# Substitutions in a minibinder against a Variovorax thioesterase domain-containing protein

The target was a thioesterase domain-containing protein from Variovorax.

Target sequence: MVMTSDPLMQRFPSSATARLFGQRIIEFDTAKGWVRMSFVATDAFLNPAGSVQGGILGAMLDDTMGPALWLMNGAGSFSATIDLNVSLLAAASPGVLYGEGRVVQLGKTISFLEAHLSDAQGRMLARSTASARMIQPR

Starting binder sequence: SRIEELKREIERLERELRRISRDFDQLFGIIAVASRRRRELRESGSSSKSSKLIREIMDVLDELAVLLHKAEREVEEELARVKEELREAERRAS

Predicted complex (target, then binder):
Amino acid sequence: MVMTSDPLMQRFPSSATARLFGQRIIEFDTAKGWVRMSFVATDAFLNPAGSVQGGILGAMLDDTMGPALWLMNGAGSFSATIDLNVSLLAAASPGVLYGEGRVVQLGKTISFLEAHLSDAQGRMLARSTASARMIQPR
Amino acid sequence: SRIEELKREIERLERELRRISRDFDQLFGIIAVASRRRRELRESGSSSKSSKLIREIMDVLDELAVLLHKAEREVEEELARVKEELREAERRAS
């Protein structure tokens, strides 16, 4: 089944950064708080050395973890990233990049997450941890 | 009128954007299936030739994804330019 046509995922808000990154959720498991996501890195994201800028990889990691938390928290609650700790492990080239993220701990006020980013060949490019503040609906 | 021409152009670009985005979504559905299949073959210890073939197929799909994304970005940029031109034309008509 095409994951982007899943009714639950159609409720996830699209953002300008999601469109910029061409991001799509490929697979997910709500009970585990887990997602696999794709991004398109373009020449617009290159640093002077010709690699994808590390901050862009960090943003993609953050965008991987957000949907995982949203799904696990009932698909209607919002969160705000408090911190994002990124290890940049290998240079990234333009192309499709794959994020995999999961909720480490779902809390009422604070949740903890982790993710990694790989290229199309499966080489790990970056990994991260994060914490997020849960936002109560009005 | 100029305003009506710009509005029609916006409608054309929005239709084109929806078409490209739908094709992009469909392509990623195929990529998701291929990704799961490759993972299953690796976990089962199946032959490296099967895993390599699926990887070669995914490389082609990834190239198409890059091309579709580039087309999507180009249409979005043109749409933004035409919308700005419409705002300017409406301001001058007021």

All structures and binding outcomes described here were computed, and none was measured.

## Round 1: H69R

With H69R, predicted affinity fell sharply. His69, on the binder's second helix, had hydrogen bonded to the backbone of target Leu20 while resting against Gly22 and Val40. The arginine variant could not be placed reliably on the target. A compact ring may suit this spot better than a long, charged chain. The starting design was kept.

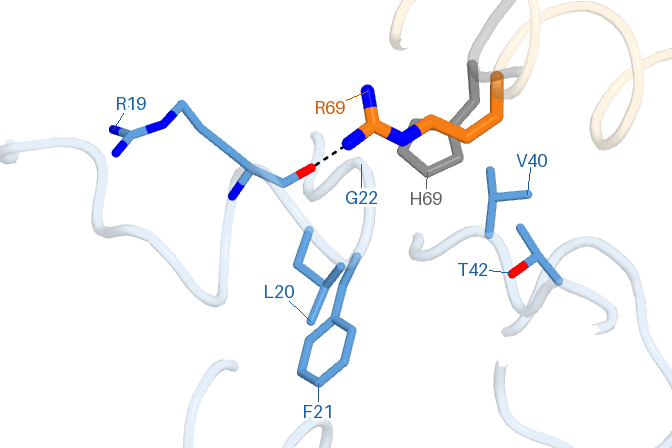
H69R near target Leu20, Gly22 and Val40, with the old side chain gray, the new one orange and target residues blue. Only one of the repeated predictions is pictured each time, with dashes for its possible hydrogen bonds; some don't hold up in repeat predictions, and the text doesn't count them.

## Round 2: A32E, S35M, R36K

Together, A32E, S35M and R36K improved predicted binding, and all were carried forward. On the first helix, Ala32 had leaned on target Ile26, whereas Glu32 only grazed Ile26, Arg36 and Tyr98. Ser35 had hardly reached the target, but Met35 lay against Tyr98. Binder Arg36 had formed a salt bridge with target Glu27, while Lys36 found no lasting partner.

Nearby, binder Phe28 shifted from target Arg24 and Val96 toward Tyr98, and binder Arg38 gained a hydrogen bond to Gln121. Methionine against an aromatic ring was a plausible source of the gain, but no substitution was tested separately.

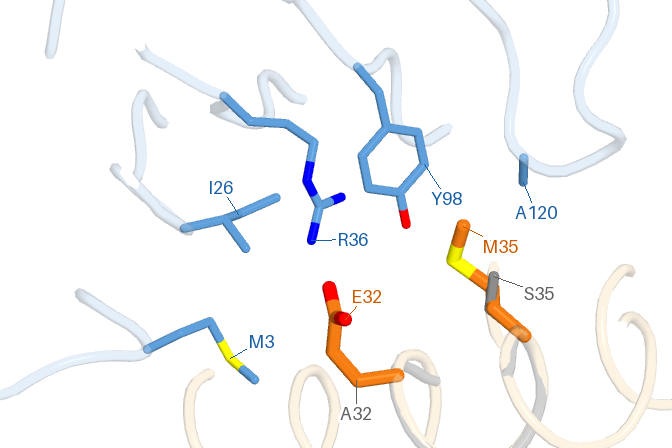
A32E and S35M near target Ile26, Arg36 and Tyr98, with the old binder laid onto the new pose.

## Round 3: H69L

The predicted effect of H69L was strongly negative, and histidine was retained. No dependable complex was modelled. Leucine could in principle cover target Val40, but its side chain cannot hydrogen bond to the Leu20 backbone. Since arginine, which can donate hydrogen bonds, had also fared badly, the site probably needed histidine's shape as well as its polarity.

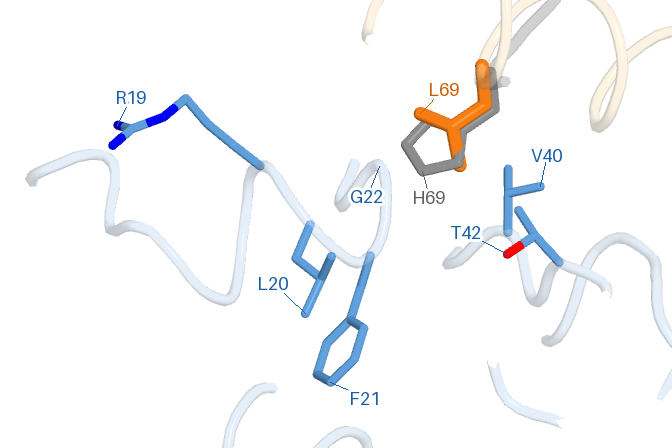
H69L beside target Leu20, Gly22 and Val40.

## Round 4: D25M

D25M left predicted binding essentially unchanged and was not kept. Asp25, on the first helix, had paired with target Arg24, whereas methionine only brushed Met3. Binder Glu72 picked up a salt bridge to Arg24, which may have offset the loss.

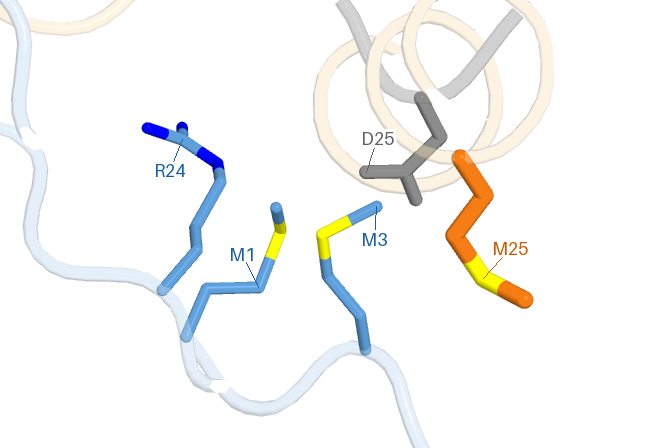
D25M with target Met1, Met3 and Arg24.

## Round 5: D62E

Predicted affinity held level with D62E, so aspartate stayed. Asp62, on the second helix, had sat against target Gly95 and hydrogen bonded to the Val96 backbone. The longer glutamate preserved that bond and touched Val96 and Ala120, although binder Asp59 lost its hydrogen bond to Gln121. Either acid seemed able to serve this target strand.

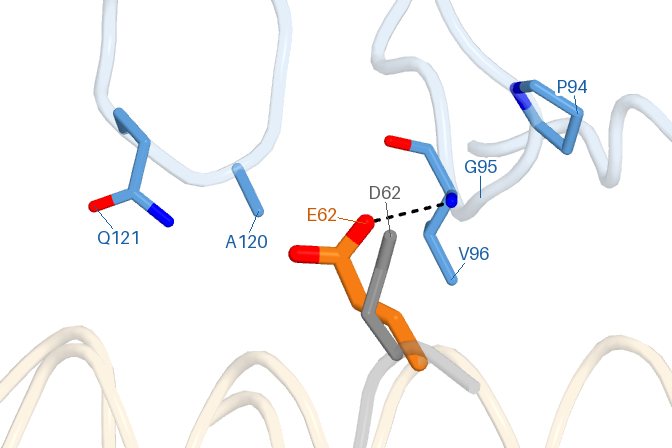
D62E beside target Gly95, Val96 and Ala120.

## Round 6: R73K

R73K reduced predicted binding and was dropped. Arg73, on the second helix, had lain against target Leu20. Lysine instead hydrogen bonded to the Arg19 backbone, and binder Phe28 lost contact with Tyr98. Both side chains are positive, so arginine's broad, flat end may have mattered for covering the leucine.

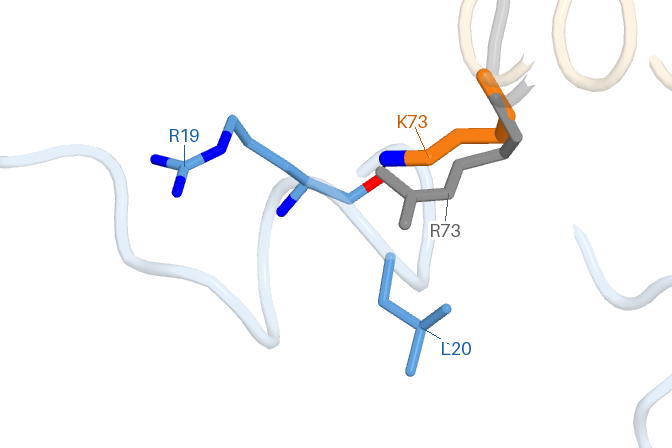
R73K with target Arg19 and Leu20.

## Round 7: F24W, D62E, R73T

Combining F24W, D62E and R73T lowered predicted affinity steeply, and none was adopted. Binder Phe24 had contacted target Arg24 and Val40, Asp62 had met Gly95 and Val96, and Arg73 had covered Leu20. The variant gave no trustworthy pose for comparison. D62E alone had been neutral, which pointed to the bulky tryptophan, the short threonine or the combination.

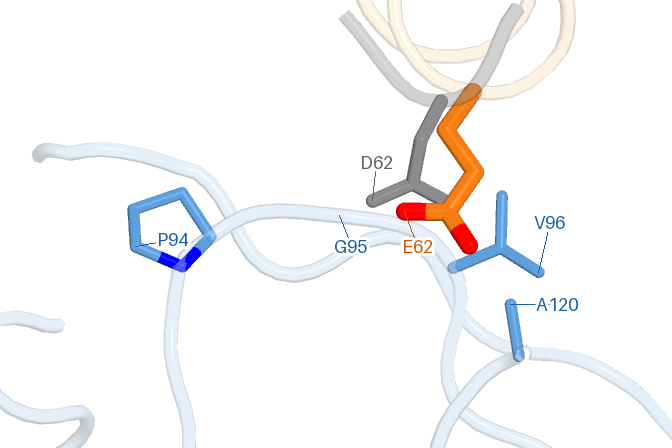
D62E, one of this round's substitutions, near target Gly95, Val96 and Ala120.

## Round 8: V66Q

V66Q had a negative predicted effect, and valine was kept. Val66, on the second helix, had fitted against target Thr42 and Gly95, while glutamine lay against Pro94 and Gly95. Binder Lys70 also lost Thr42, and Phe28 moved from Ile26 and Tyr98 to Arg24. A longer, polar side chain probably fitted less well in this close approach to the target backbone.

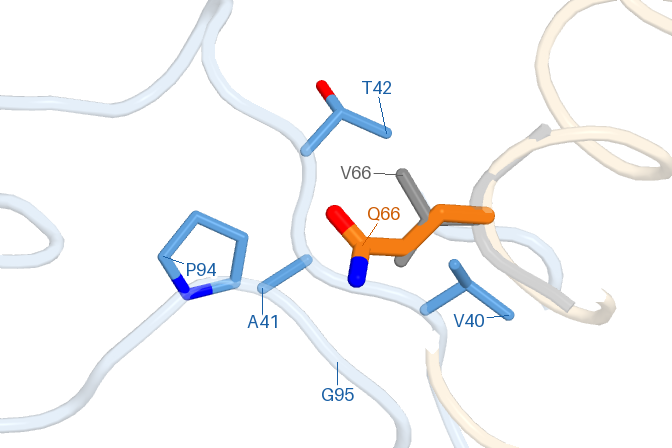
V66Q among target Thr42, Pro94 and Gly95.

## Round 9: M58I

Predicted affinity rose with M58I, and the variant became the best design so far. Met58, on the second helix, had scarcely reached target Ala120. Isoleucine settled against both Ala120 and Gln121, and binder Met35 also reached Ala120. The backbone of binder Arg55 gained a hydrogen bond to Gln121, while Arg38 lost one to the Ala120 backbone. The branched, less flexible side chain may have given this target loop a firmer nonpolar seat.

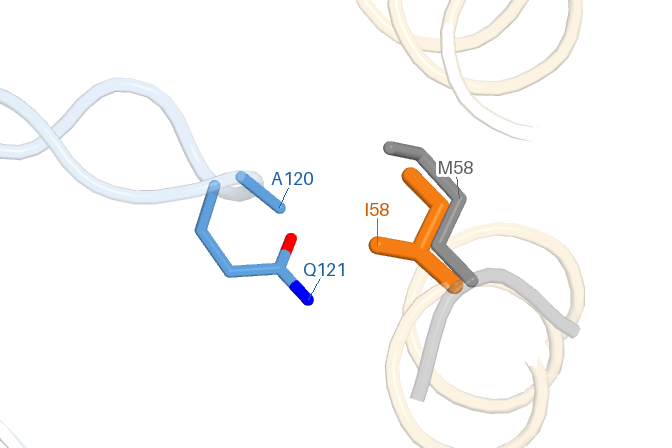
M58I against target Ala120 and Gln121.

## Round 10: F28Y

F28Y made no appreciable difference to predicted binding and was set aside. Phe28, on the first helix, had touched target Val2, Ile26, Ser38 and Tyr98. Tyrosine kept Ser38 and met Met1, while binder Arg73 gained contact with Arg19. The contacts did not explain why this rearrangement cost so little.

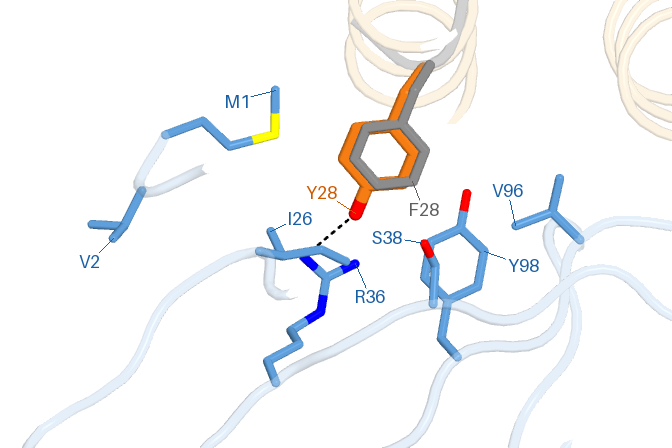
F28Y near target Met1, Val2, Ile26, Ser38 and Tyr98.

## Round 11: F24Y, F28Y, V66T

Predicted binding was reduced by F24Y, F28Y and V66T together, and the set was discarded. Binder Tyr24 kept phenylalanine's contacts with target Arg24 and Val40, but Tyr28 only skimmed Ser38. Thr66 held Gly95 and traded Thr42 and Pro94 for Val40. Each substitution introduced a hydroxyl, which is costly to bury without a partner. F28Y alone had been tolerated, so the other substitutions or their combination were the likelier cause.

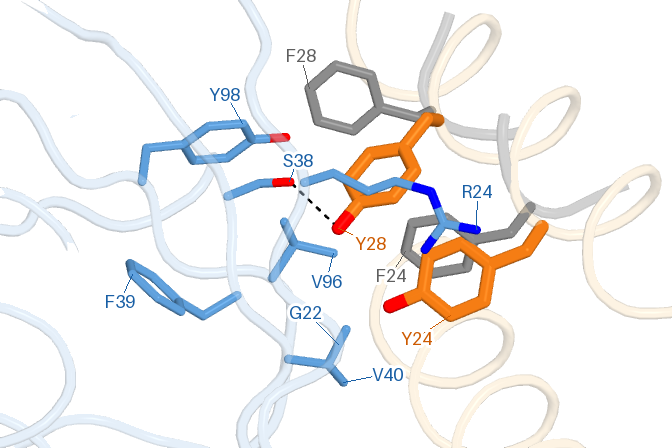
F28Y and F24Y near target Arg24, Ser38 and Val40.

## Round 12: I31L

The predicted effect of I31L was positive, and it was carried forward. Ile31, on the first helix, had made only glancing contact with target Val96 and Tyr98, whereas leucine sat squarely against Val96. Binder Arg38 exchanged a hydrogen bond to Gln121 for close contact, and Val66 lost Pro94. Leucine branches farther from the backbone, which probably placed its methyl groups better against the valine.

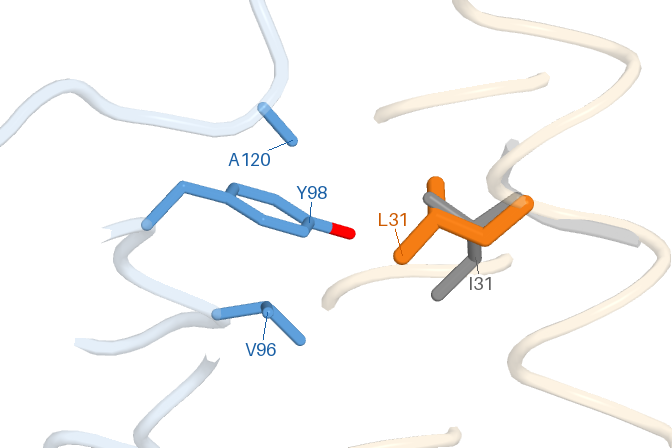
I31L beside target Val96 and Tyr98.

## Round 13: S21D, F28Y, E76W

With S21D, F28Y and E76W, predicted affinity stayed about the same, and none was kept. Binder Ser21 had lacked a steady partner, while Asp21 formed a salt bridge with target Arg24. Tyr28 exchanged Arg24 for Ile26, kept Ser38 and Val96, and hydrogen bonded to Ser38. Trp76 lay against Arg19, which glutamate had only grazed. The contacts did not reveal why these additions brought no net gain.

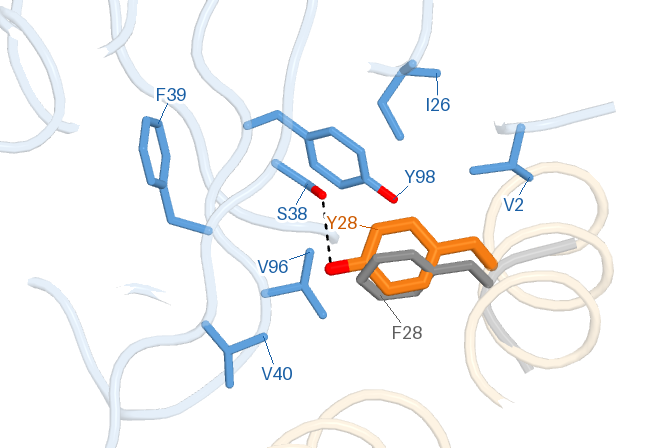
F28Y, one of this round's substitutions, with target Ile26, Ser38 and Val96.

## Round 14: A65Y, E72W, E76W

A65Y, E72W and E76W caused a large fall in predicted affinity and were not retained. All lay on the second helix, where Ala65 had lightly touched target Val40 and Val96, Glu72 had skimmed Arg24, and Glu76 had skimmed Arg19. The variant yielded no reliable complex. A tyrosine in alanine's small space could have crowded the target strands, but that substitution was not isolated.

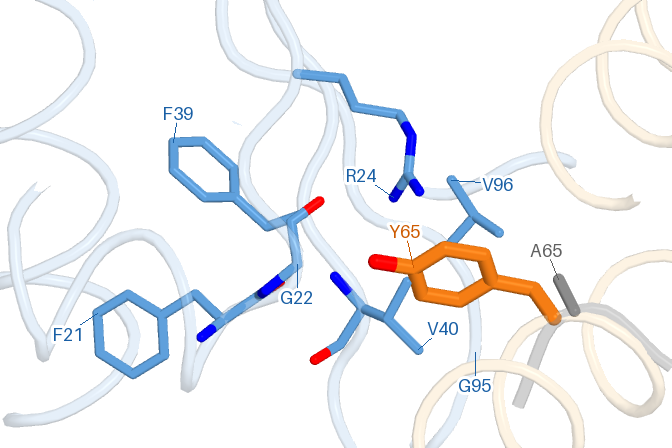
A65Y near target Val40, Gly95 and Val96, with the variant laid onto the earlier design's pose.

## Round 15: E76W

E76W alone left predicted binding unchanged, so glutamate remained. Tryptophan again turned a faint contact with target Arg19 into a close one, and binder Val66 regained Pro94. Aromatic rings can pair well with arginine, but this contact seemed to add little. The result suggested that the previous round's loss involved A65Y, E72W or both.

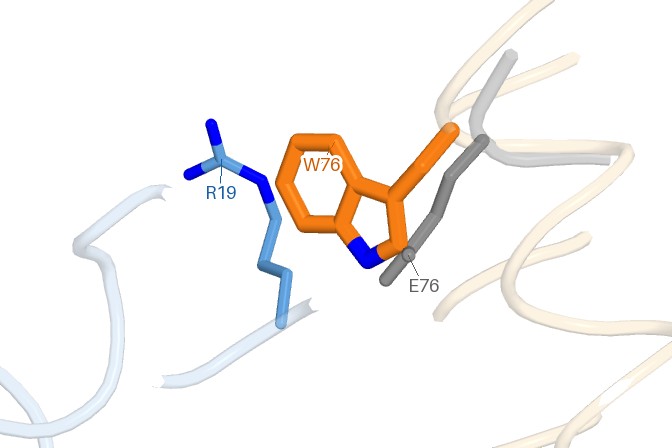
E76W beside target Arg19.

## Round 16: K70Y

The predicted effect of K70Y was neutral, and lysine was kept. Lys70, on the second helix, had formed a salt bridge with target Asp43. Tyrosine instead rested on Thr42 and hydrogen bonded to the Asp43 backbone, apparently an even trade along this loop. Binder Arg73 also came near the like charge of target Arg19.

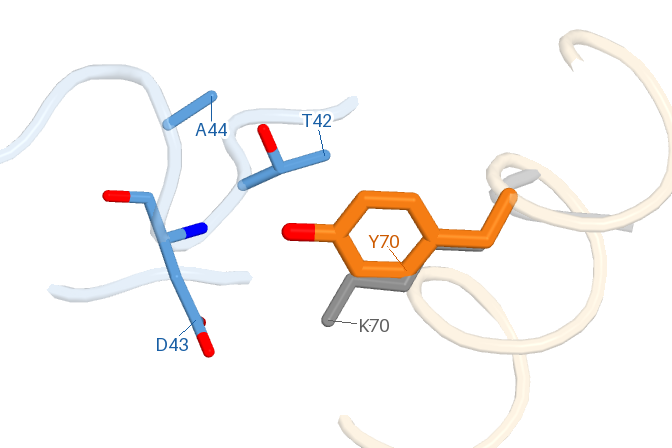
K70Y with target Thr42, Asp43 and Ala44.

## Round 17: F24E

F24E improved predicted binding and entered the best design so far. Phe24, on the first helix, had pressed against target Arg24 and Val40, while glutamate only brushed Arg24. Binder Phe28 also lost Ser38, and Glu32 lost a hydrogen bond to Tyr98. These losses did not explain the gain. Removing an awkward ring or placing an acid near the target's arginine might have helped.

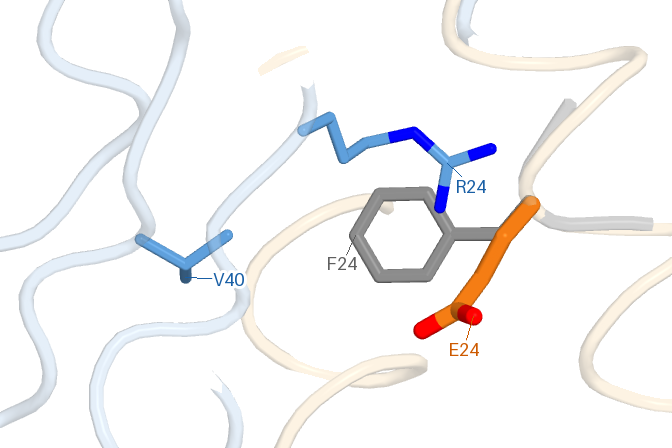
F24E near target Arg24 and Val40.

## Round 18: E24Q

Predicted affinity hardly moved with E24Q, and glutamate stayed. Glutamine made the same faint contact with target Arg24. Because the uncharged side chain did about as well, the previous gain more likely came from replacing phenylalanine than from adding negative charge.

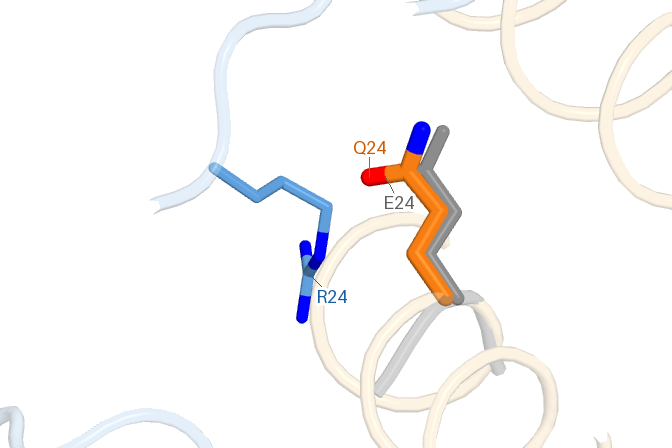
E24Q beside target Arg24.

## The final design

The best design overall came from round 17 and carried F24E, I31L, A32E, S35M, R36K and M58I. Its predicted binding was greatly improved over the start, and its interface was modelled with confidence.

Final binder sequence: SRIEELKREIERLERELRRISRDEDQLFGILEVAMKRRRELRESGSSSKSSKLIREIIDVLDELAVLLHKAEREVEEELARVKEELREAERRAS

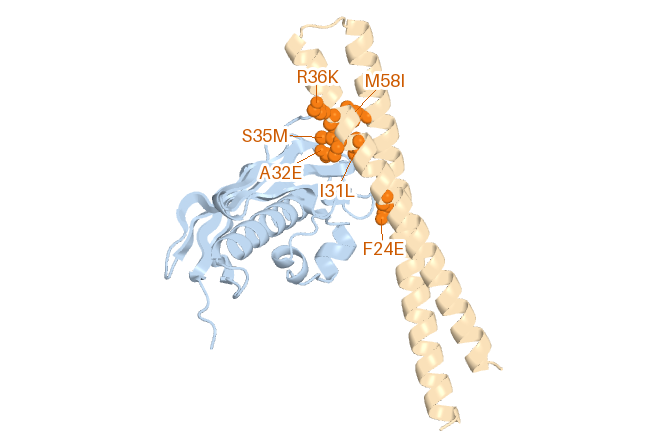
The final complex, with the target pale blue, the binder pale orange and side chains that differ from the start as orange spheres.

## What the predictions favor

The predictions favored well-fitted nonpolar side chains against the target's strands and its Ala120–Gln121 loop. Binder Leu31 against Val96 and Ile58 against that loop each helped individually. Met35 spanned target Tyr98 and Ala120, although it was only tested in combination. Position 28 accepted phenylalanine or tyrosine, and position 66 favored a small nonpolar valine near Val40 and Gly95.

On the polar side, the predictions favored His69 for the target's Leu20 backbone, Arg73 over the Leu20 side chain, and either acid at 62 for the Val96 backbone. Binder Arg38, Arg55 and Asp59 hydrogen bonded around Gln121, and Glu32 paired with target Arg36, though none was varied alone. The salt bridges from Asp25 and Lys70 were replaceable, and position 24 did better with glutamate or glutamine than with phenylalanine.

The substitutions to avoid were arginine or leucine at 69, lysine at 73 and glutamine at 66. Large aromatics at 24, 65 and 72 were also suspect, though they were introduced only in combinations. Overall, the predictions favored side chains shaped to their sites over added bulk or additional contacts.